Q: What part of the target, a PAS domain-containing protein from Emiliania huxleyi, does this 93-residue minibinder cover?

Target: MASIVLDQGERIVAVNSAWTRLCGFSANEALGSSPKLLQGPKTDTREARAFAEACRLGSASTTLTNYRKDGSPFTHRIRSRRVLDASGRVYYLSEGREVHGGPAGR

Starting binder: MSVEEKIEEQLELVEMVKGNPSLVLGLFAQLLMEVKDNEEDKKKVAAAFKEALKKYYPKDKEVIKKHYEIAKEVAPDVDLFPIMEDVIEKFLQ

The two are predicted to dock like this:
């Protein structure tokens, strides 16, 4: 599963190899950036914002058109959840995959 | 999803974030909360996190102890602490 970890400011602080293969960005390019780096002309930014807001309340899922580094679009199904570290600091754990067959996913 | 599959998924995240012991402990606590009503599953989760702590922090025992003590101060769920205490005590030895 392609995964990233966001800090409380919603900046990427970790990615796995499945994510770098899916999205085409290296870990070095992704770290410190916002997940908005995946957005492009057909990304539903209103849905992306609603997803982020729901994640701040606990957890959410969405399906978005996102873009790899090479500019190719893909249907991106994402689950994310809020986790506290031992000090009470907030992180967001996101898992995603490419979906074939439209935004409804399967 | 089986507890074994949940453990595998959580350990992948632990490996991603092993440079942040505070978050590693948070991931352990989160999974224990998900299985809190099943004694066998709690034992399996505890064993997996003990192995992970030994693997990733063999020389960082005082750091882990400090973060765990902070977690006890900020986390109100007392049902987790006997299990986490046992894992941490064995890791520290």
């Amino acid at each position: 599963m392609a995964s990233i970890v966001l800090d409380q400011g919603e900046r990427i602080v970790a990615v796995n190899s499945a994510w770098t293969r899916l999205c085409g960005f290296s870990a070095n390019e992704a770290l410190g950036s916002s997940p908005k780096l995946l957005q492009g002309p057909k990304t539903d930014t209103r849905e992306a914002r609603a997803f982020a807001e729901a994640c701040r309340l606990g957890s959410a899922s969405t399906t978005l058109t996102n873009y790899r580094k090479d500019g190719s679009p893909f249907t991106h199904r994402i689950r994310s959840r809020r986790v506290l570290d031992a000090s009470g600091r907030v992180y967001y754990l996101s898992e995603g995959r490419e979906v074939h067959g439209g935004p409804a996913g399967r | 999803m089986s507890v074994e599959e949940k453990i595998e998924e959580q350990l992948e995240l632990v490996e991603m974030v092993k440079g942040n012991p505070s978050l590693v402990l948070g991931l352990f606590a989160q999974l224990l909360m998900e299985v809190k009503d099943n004694e066998e599953d709690k034992k399996k989760v505890a064993a997996a996190f003990k192995e992970a702590l030994k693997k990733y922090y063999p020389k960082d025992k005082e750091v882990i102890k400090k973060h765990y003590e902070i977690a006890k101060e900020v986390a109100p769920d007392v049902d987790l602490f006997p299990i986490m205490e046992d894992v941490i005590e064995k890791f520290l030895q």

A: It lies across the target's strands, including hydrophobic V83, Y91 and L93 and charged R81 and D85, and reaches the loop at A86 and S87. The binder's first two helices make most of the contacts, and its fourth meets that loop. All structures and binding effects here are computed, not measured.

Q: Binder L23, in helix 2, rests against target D85 and Y91. Can I order L23F without worrying about losing binding?

A: No, predicted binding drops sharply. No reliable pose emerges, so I can only infer that the ring fits poorly where leucine sits.

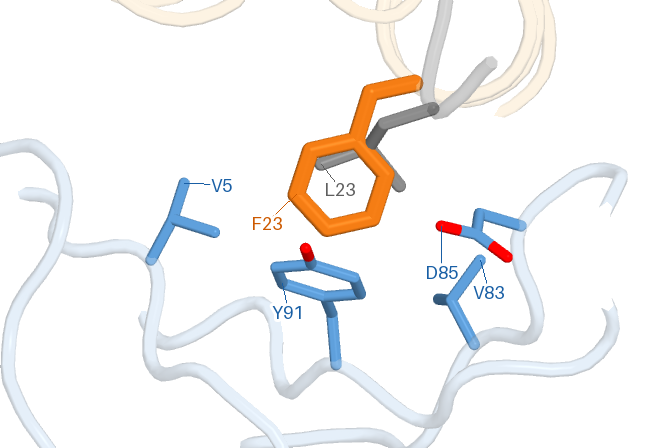
L23F is shown with the old side chain gray, the new one orange, and target V5, V83, D85 and Y91 blue. In every panel, a dashed line is a polar contact in that particular model; only those that persist from model to model count as bonds in the text.

Q: Does L23E, at the same spot, retain less affinity than the starting design?

A: Yes, it is predicted to retain far less, again with no dependable pose. A carboxylate probably suffers beside acidic target D85 and gives up leucine's hydrophobic packing. The start remains the working design.

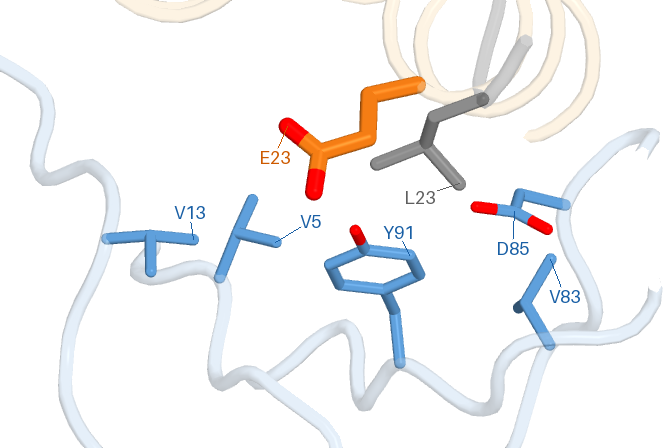
L23E is shown with target V5, V13, V83, D85 and Y91.

Q: Binder S22, next door, hydrogen-bonds to target D85 and the backbone of A86 and S87. Does S22E bind better or worse?

A: Worse; modelled binding drops. Glutamate still bonds to A86 and S87, but the bond to D85 gives way to neighboring negative charges, a likely penalty. Binder I70 also loses contact with S87.

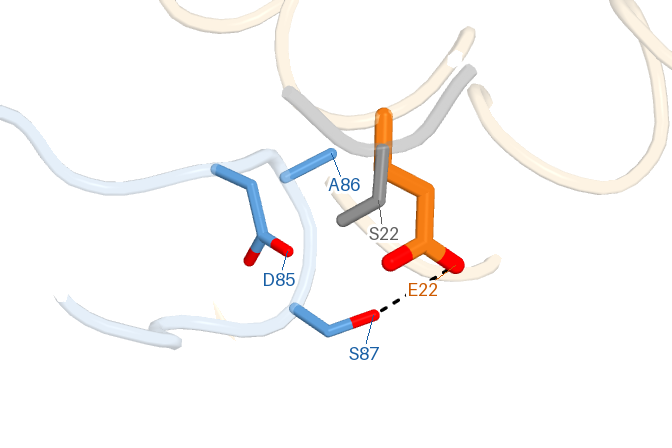
S22E is shown with target D85, A86 and S87.

Q: Binder Q30, in helix 2, hydrogen-bonds to target R81 and lies against V83. Is Q30E expected to enhance or reduce affinity?

A: It is expected to enhance it. Glutamate packs against both residues and forms a salt bridge with R81, apparently adding charge attraction at nearly the same size. This mutant becomes the working design.

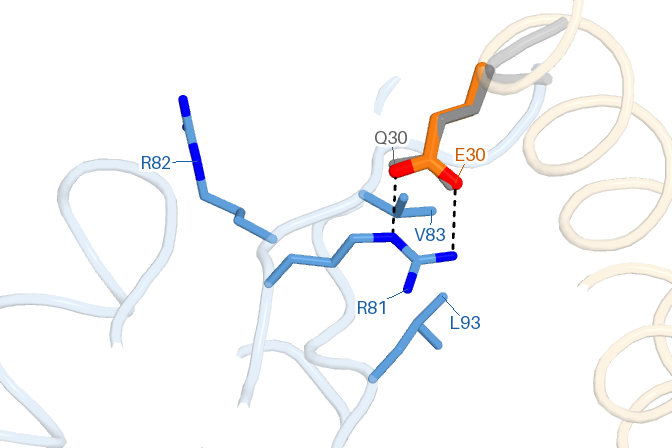
Q30E is shown with target R81, R82, V83 and L93.

Q: Binder A71, in helix 4, touches target A86. Can I order A71T without losing binding?

A: No, binding is predicted to drop. Threonine makes no lasting target contact; its branched side chain may fit poorly where this helix meets the target loop.

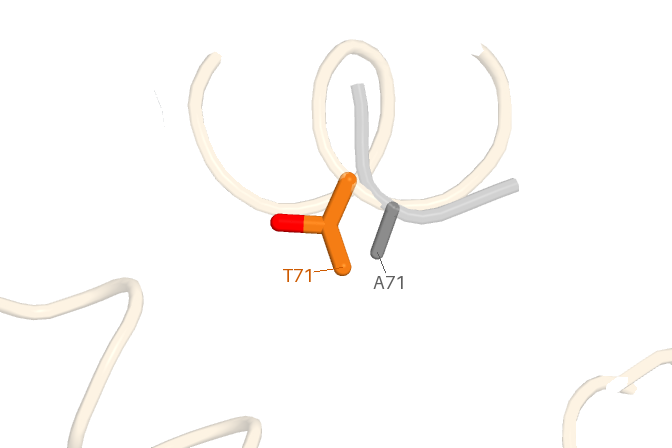
A71T is shown with the old binder laid onto the new pose and no target residue near enough to draw.

Q: Binder K66, also in helix 4, has no consistent target contact. Does K66R retain less affinity than the working design?

A: No, computed affinity is about the same. Arginine keeps the charge and likewise doesn't engage the target. K66 stays.

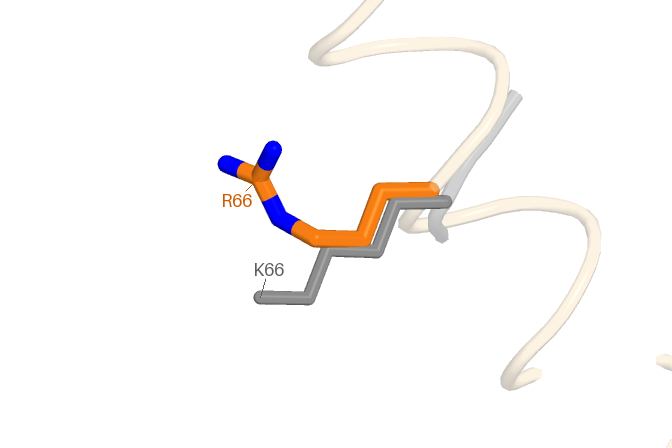
K66R is shown with no target residue close enough to draw.

Q: Binder E30 has that salt bridge to target R81 and touches V83. Does E30Y bind better or worse?

A: Worse; predicted binding falls. Tyrosine finds no stable partner and the pose shifts. Binder Q10 loses its bond to R81, and binder M16 leaves target S3 and N16. New contacts from binder E9 and E12 apparently can't offset these losses and the missing salt bridge.

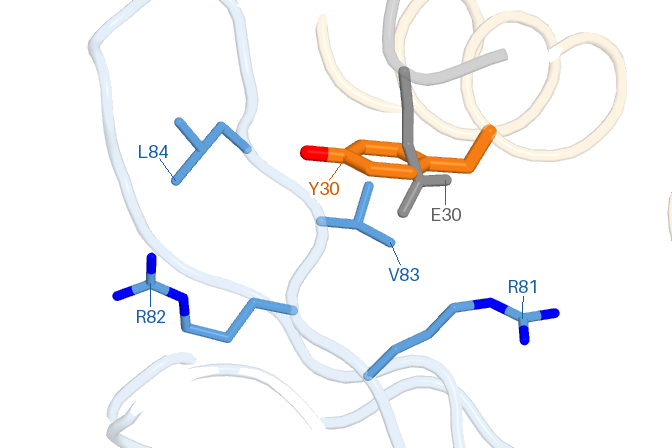
E30Y is shown with target R81, R82, V83 and L84.

Q: Binder L27, in helix 2, now grazes target V83 and L93, while E30 pairs with target R81 and I70, in helix 4, touches target S87. Is L27M/E30D/I70K expected to enhance or reduce affinity?

A: It is expected to reduce it. M27 meets target L93, K70 meets target A86, and D30 keeps the salt bridge. Yet the pose shifts, costing binder Q10 and M16 the same contacts as in E30Y. The shorter aspartate might pull the binder out of place, but no single mutation can be blamed.

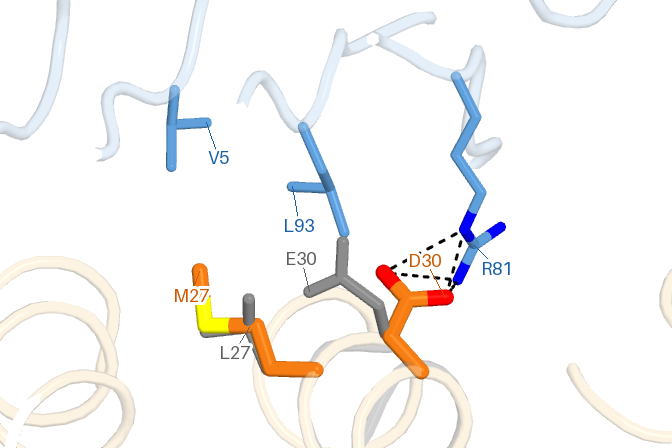
E30D and L27M are shown with target V5, R81 and L93, the old binder laid onto the new pose.

Q: Back at binder A71, against target A86, is A71P safe to order?

A: Yes, predicted binding holds about steady, though proline only brushes A86. Its compact ring may be easier to accommodate than threonine's branch, but the contacts don't settle that. The working design keeps alanine.

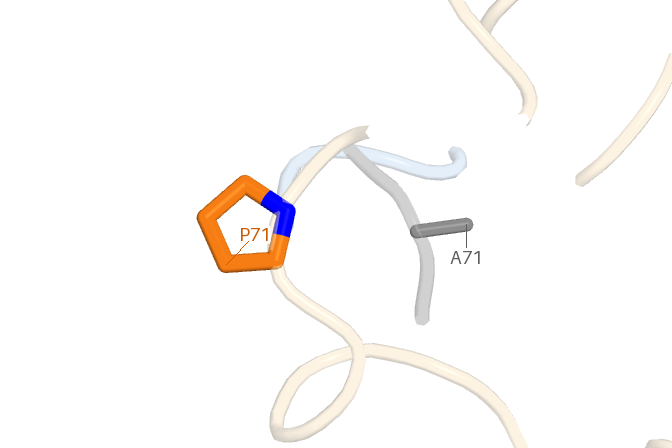
A71P is shown with the old binder laid onto the new pose and no target residue within drawing range.

Q: Binder L13, in helix 1, only skims target S3, R81 and L93 in the working design. Does L13F retain less affinity?

A: No, it is predicted to hold more. Phenylalanine packs against target S3, V5, L93 and E95, and binder L27 settles onto L93. The larger ring seems to fill space over the strands that leucine leaves open. L13F joins Q30E in the working design.

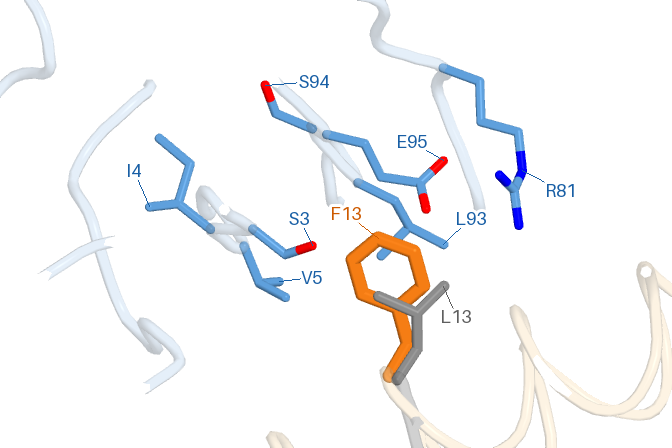
L13F is shown with target residues including S3, V5, L93 and E95.

Q: Binder G26, in helix 2, lightly touches target L84, D85 and A86. Does G26I bind better or worse?

A: Much worse, by prediction. Isoleucine reaches target V83, but the binder shifts, breaking its E9 salt bridge to target R79 and its Q10 bond to target R81. Having no side chain probably lets glycine bring the helix close.

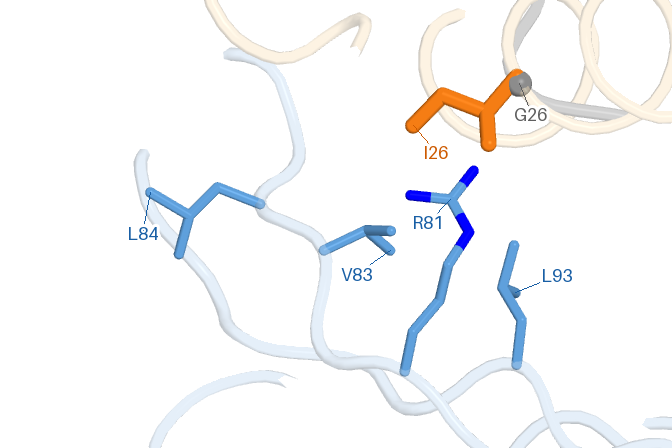
G26I is shown with target R81, V83, L84 and L93, the old binder laid onto the new pose.

Q: Binder Q10, in helix 1, hydrogen-bonds to target R81. Is Q10F expected to enhance or reduce affinity?

A: It is expected to do neither. The ring lies against R81, and binder E34 gains a salt bridge to that arginine. These gains may balance the lost hydrogen bond and reduced contact at binder S22 and E30. Q10 stays.

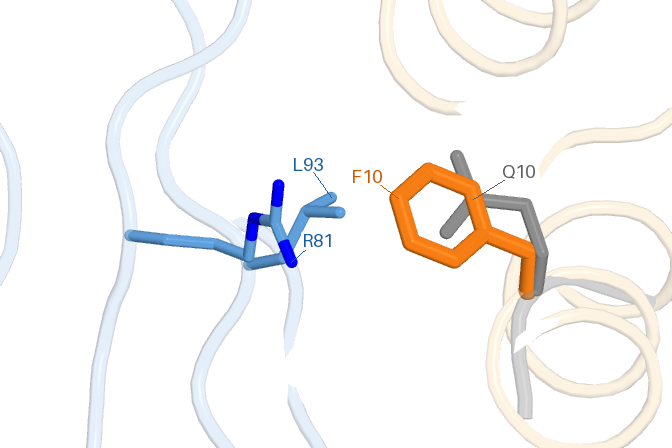
Q10F is shown with target R81 and L93.

Q: Binder F13 covers target S3, V5, L93 and E95, E30 pairs with target R81, and H67, in helix 4, grazes target A86. Can I order F13L/E30Q/H67M without losing binding?

A: No, modelled binding drops. Leucine keeps only L93, glutamine hydrogen-bonds to R81 and the target's R82 backbone without a salt bridge, and methionine still just grazes A86. Undoing both earlier gains is the likely cause, though H67M isn't assessed alone.

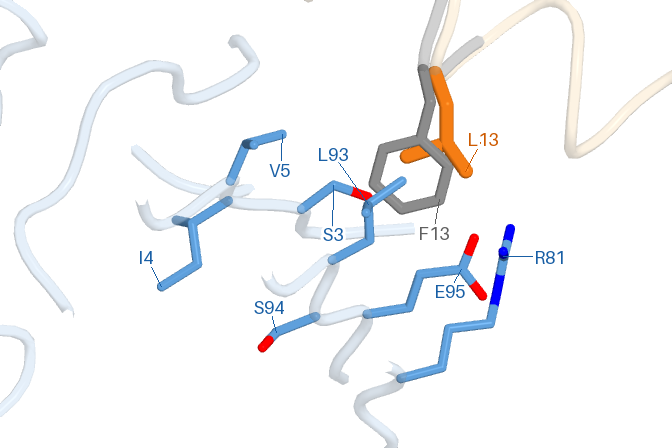
F13L is shown with target residues including S3, V5, L93 and E95.

Q: Binder V17, in helix 1, touches target V5, L23 rests on target D85 and Y91, and G26 skims target L84 through A86. Does V17I/L23V/G26Y retain less affinity?

A: Yes, far less is predicted. In a shifted pose, I17 meets target V13, V23 meets target V5 and Y91, and Y26 lies on target V83 and L93 while bonding to the L84 backbone. Binder E9 and Q10 lose their links to target R79 and R81. That resembles G26I and suggests crowding at position 26, although the other mutations may contribute.

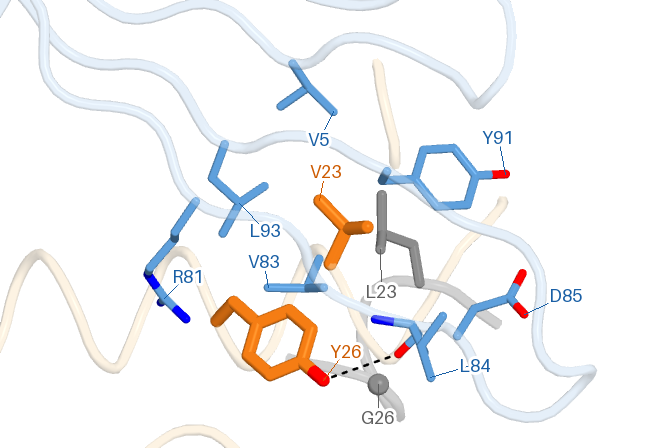
L23V and G26Y are shown with target residues including V5, V83, L84, Y91 and L93.

Q: Binder M16, in helix 1, spans target S3, I4, A14, V15 and N16. E30 pairs with target R81, and K50, in helix 3, has no regular target partner. Does M16F/E30F/K50F bind better or worse?

A: Far worse in the predictions, and it docks differently. F16 keeps only target A14, F30 lies against target R81, L93 and E95, and F50 stays unengaged. Losing both methionine's flexible fit and the salt bridge could explain it, but their effects can't be separated.

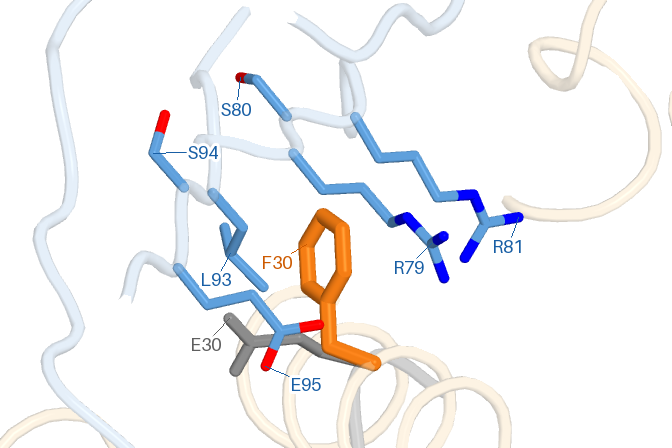
E30F is shown with target residues including R81, L93 and E95, the old binder laid onto the new pose.

Q: Binder F13 covers the patch around target L93, S22 bonds to target D85 and the adjoining loop, and G26 skims that same stretch. Is F13K/S22H/G26W expected to enhance or reduce affinity?

A: It is expected to reduce it greatly, with no trustworthy pose from which to read contacts. Plausibly, lysine sacrifices the ring's packing while histidine and tryptophan crowd the target loop.

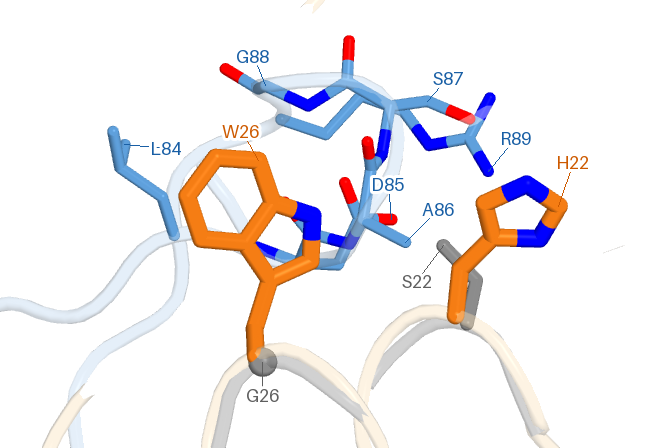
S22H and G26W are shown with target L84 through R89, the mutant laid onto the earlier design's pose.

Q: Binder A29 in helix 2, N38 in a loop and I64 in helix 4 all lack persistent target contacts. Can I order A29R/N38S/I64F without losing binding?

A: Yes, binding is predicted to improve, and this becomes the working design. None of the new side chains engages the target steadily, though binder A75 replaces I70 against target S87. A subtle adjustment of the binder's fold is possible, but the contacts don't explain the gain or show which mutation matters.

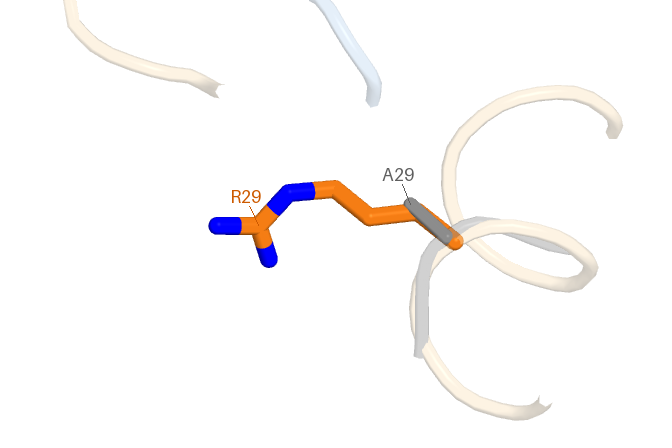
A29R is shown with no target residue near enough to draw.

Q: That A75, in a binder loop, now rests on target S87. Does A75Y retain less affinity?

A: Yes, it is predicted to retain less. Tyrosine bonds to the target's D85 backbone and touches A86, but leaves S87. Despite the new contacts, its bulk may suit this loop less well. Alanine stays.

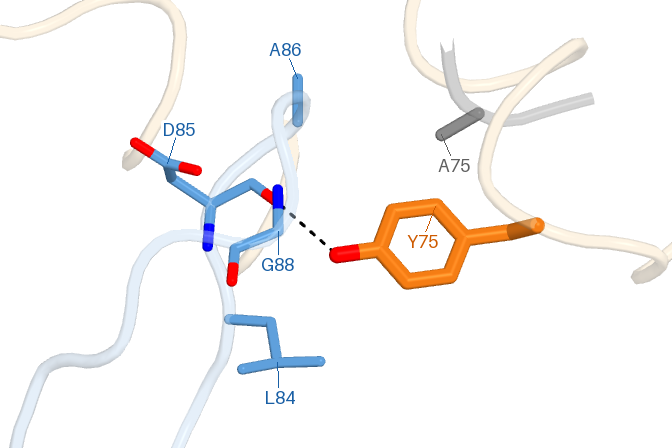
A75Y is shown with target L84, D85, A86 and G88, the old binder laid onto the new pose.

Q: Which design comes out best overall?

A: The one carrying L13F/A29R/Q30E/N38S/I64F. It is predicted to bind far better than the start, with a confidently modelled interface.

Final binder: MSVEEKIEEQLEFVEMVKGNPSLVLGLFRELLMEVKDSEEDKKKVAAAFKEALKKYYPKDKEVFKKHYEIAKEVAPDVDLFPIMEDVIEKFLQ

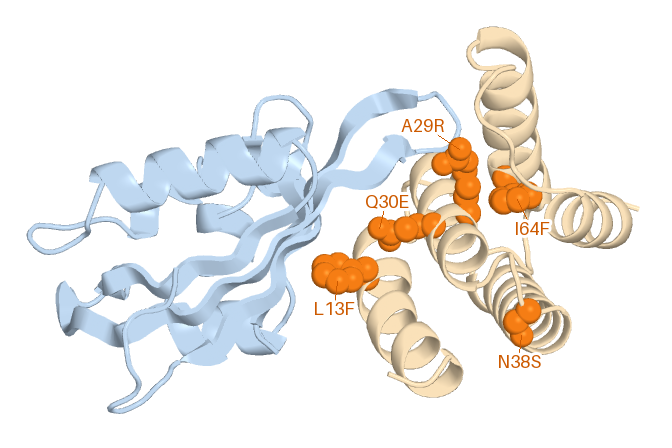
The final complex is shown with the target pale blue, the binder pale orange and side chains that differ from the start as orange spheres.

Q: So what does this target want from a binder?

A: Over the strands, the predictions favor phenylalanine at binder position 13, against target V5 and L93, and glutamate at 30, paired with target R81. Around target D85 and its loop, they favor a small hydrogen-bonding serine at 22, leucine at 23 and glycine at 26. Binder M16 packs broadly, though its contribution is never isolated, and the binder's E9 salt bridge to R79 and N20 hydrogen bond to Y91 go untested. Alanine suits binder positions 71 and 75, with proline tolerated at 71, while position 10 accepts glutamine or phenylalanine.

The predictions argue against acidic side chains beside target D85, phenylalanine at 23, bulk at 26, aromatics at 30, threonine at 71 and tyrosine at 75. They favor filling open space and matching charge while preserving the pose, since new contacts that come with a displaced binder consistently fail to make up for what is lost.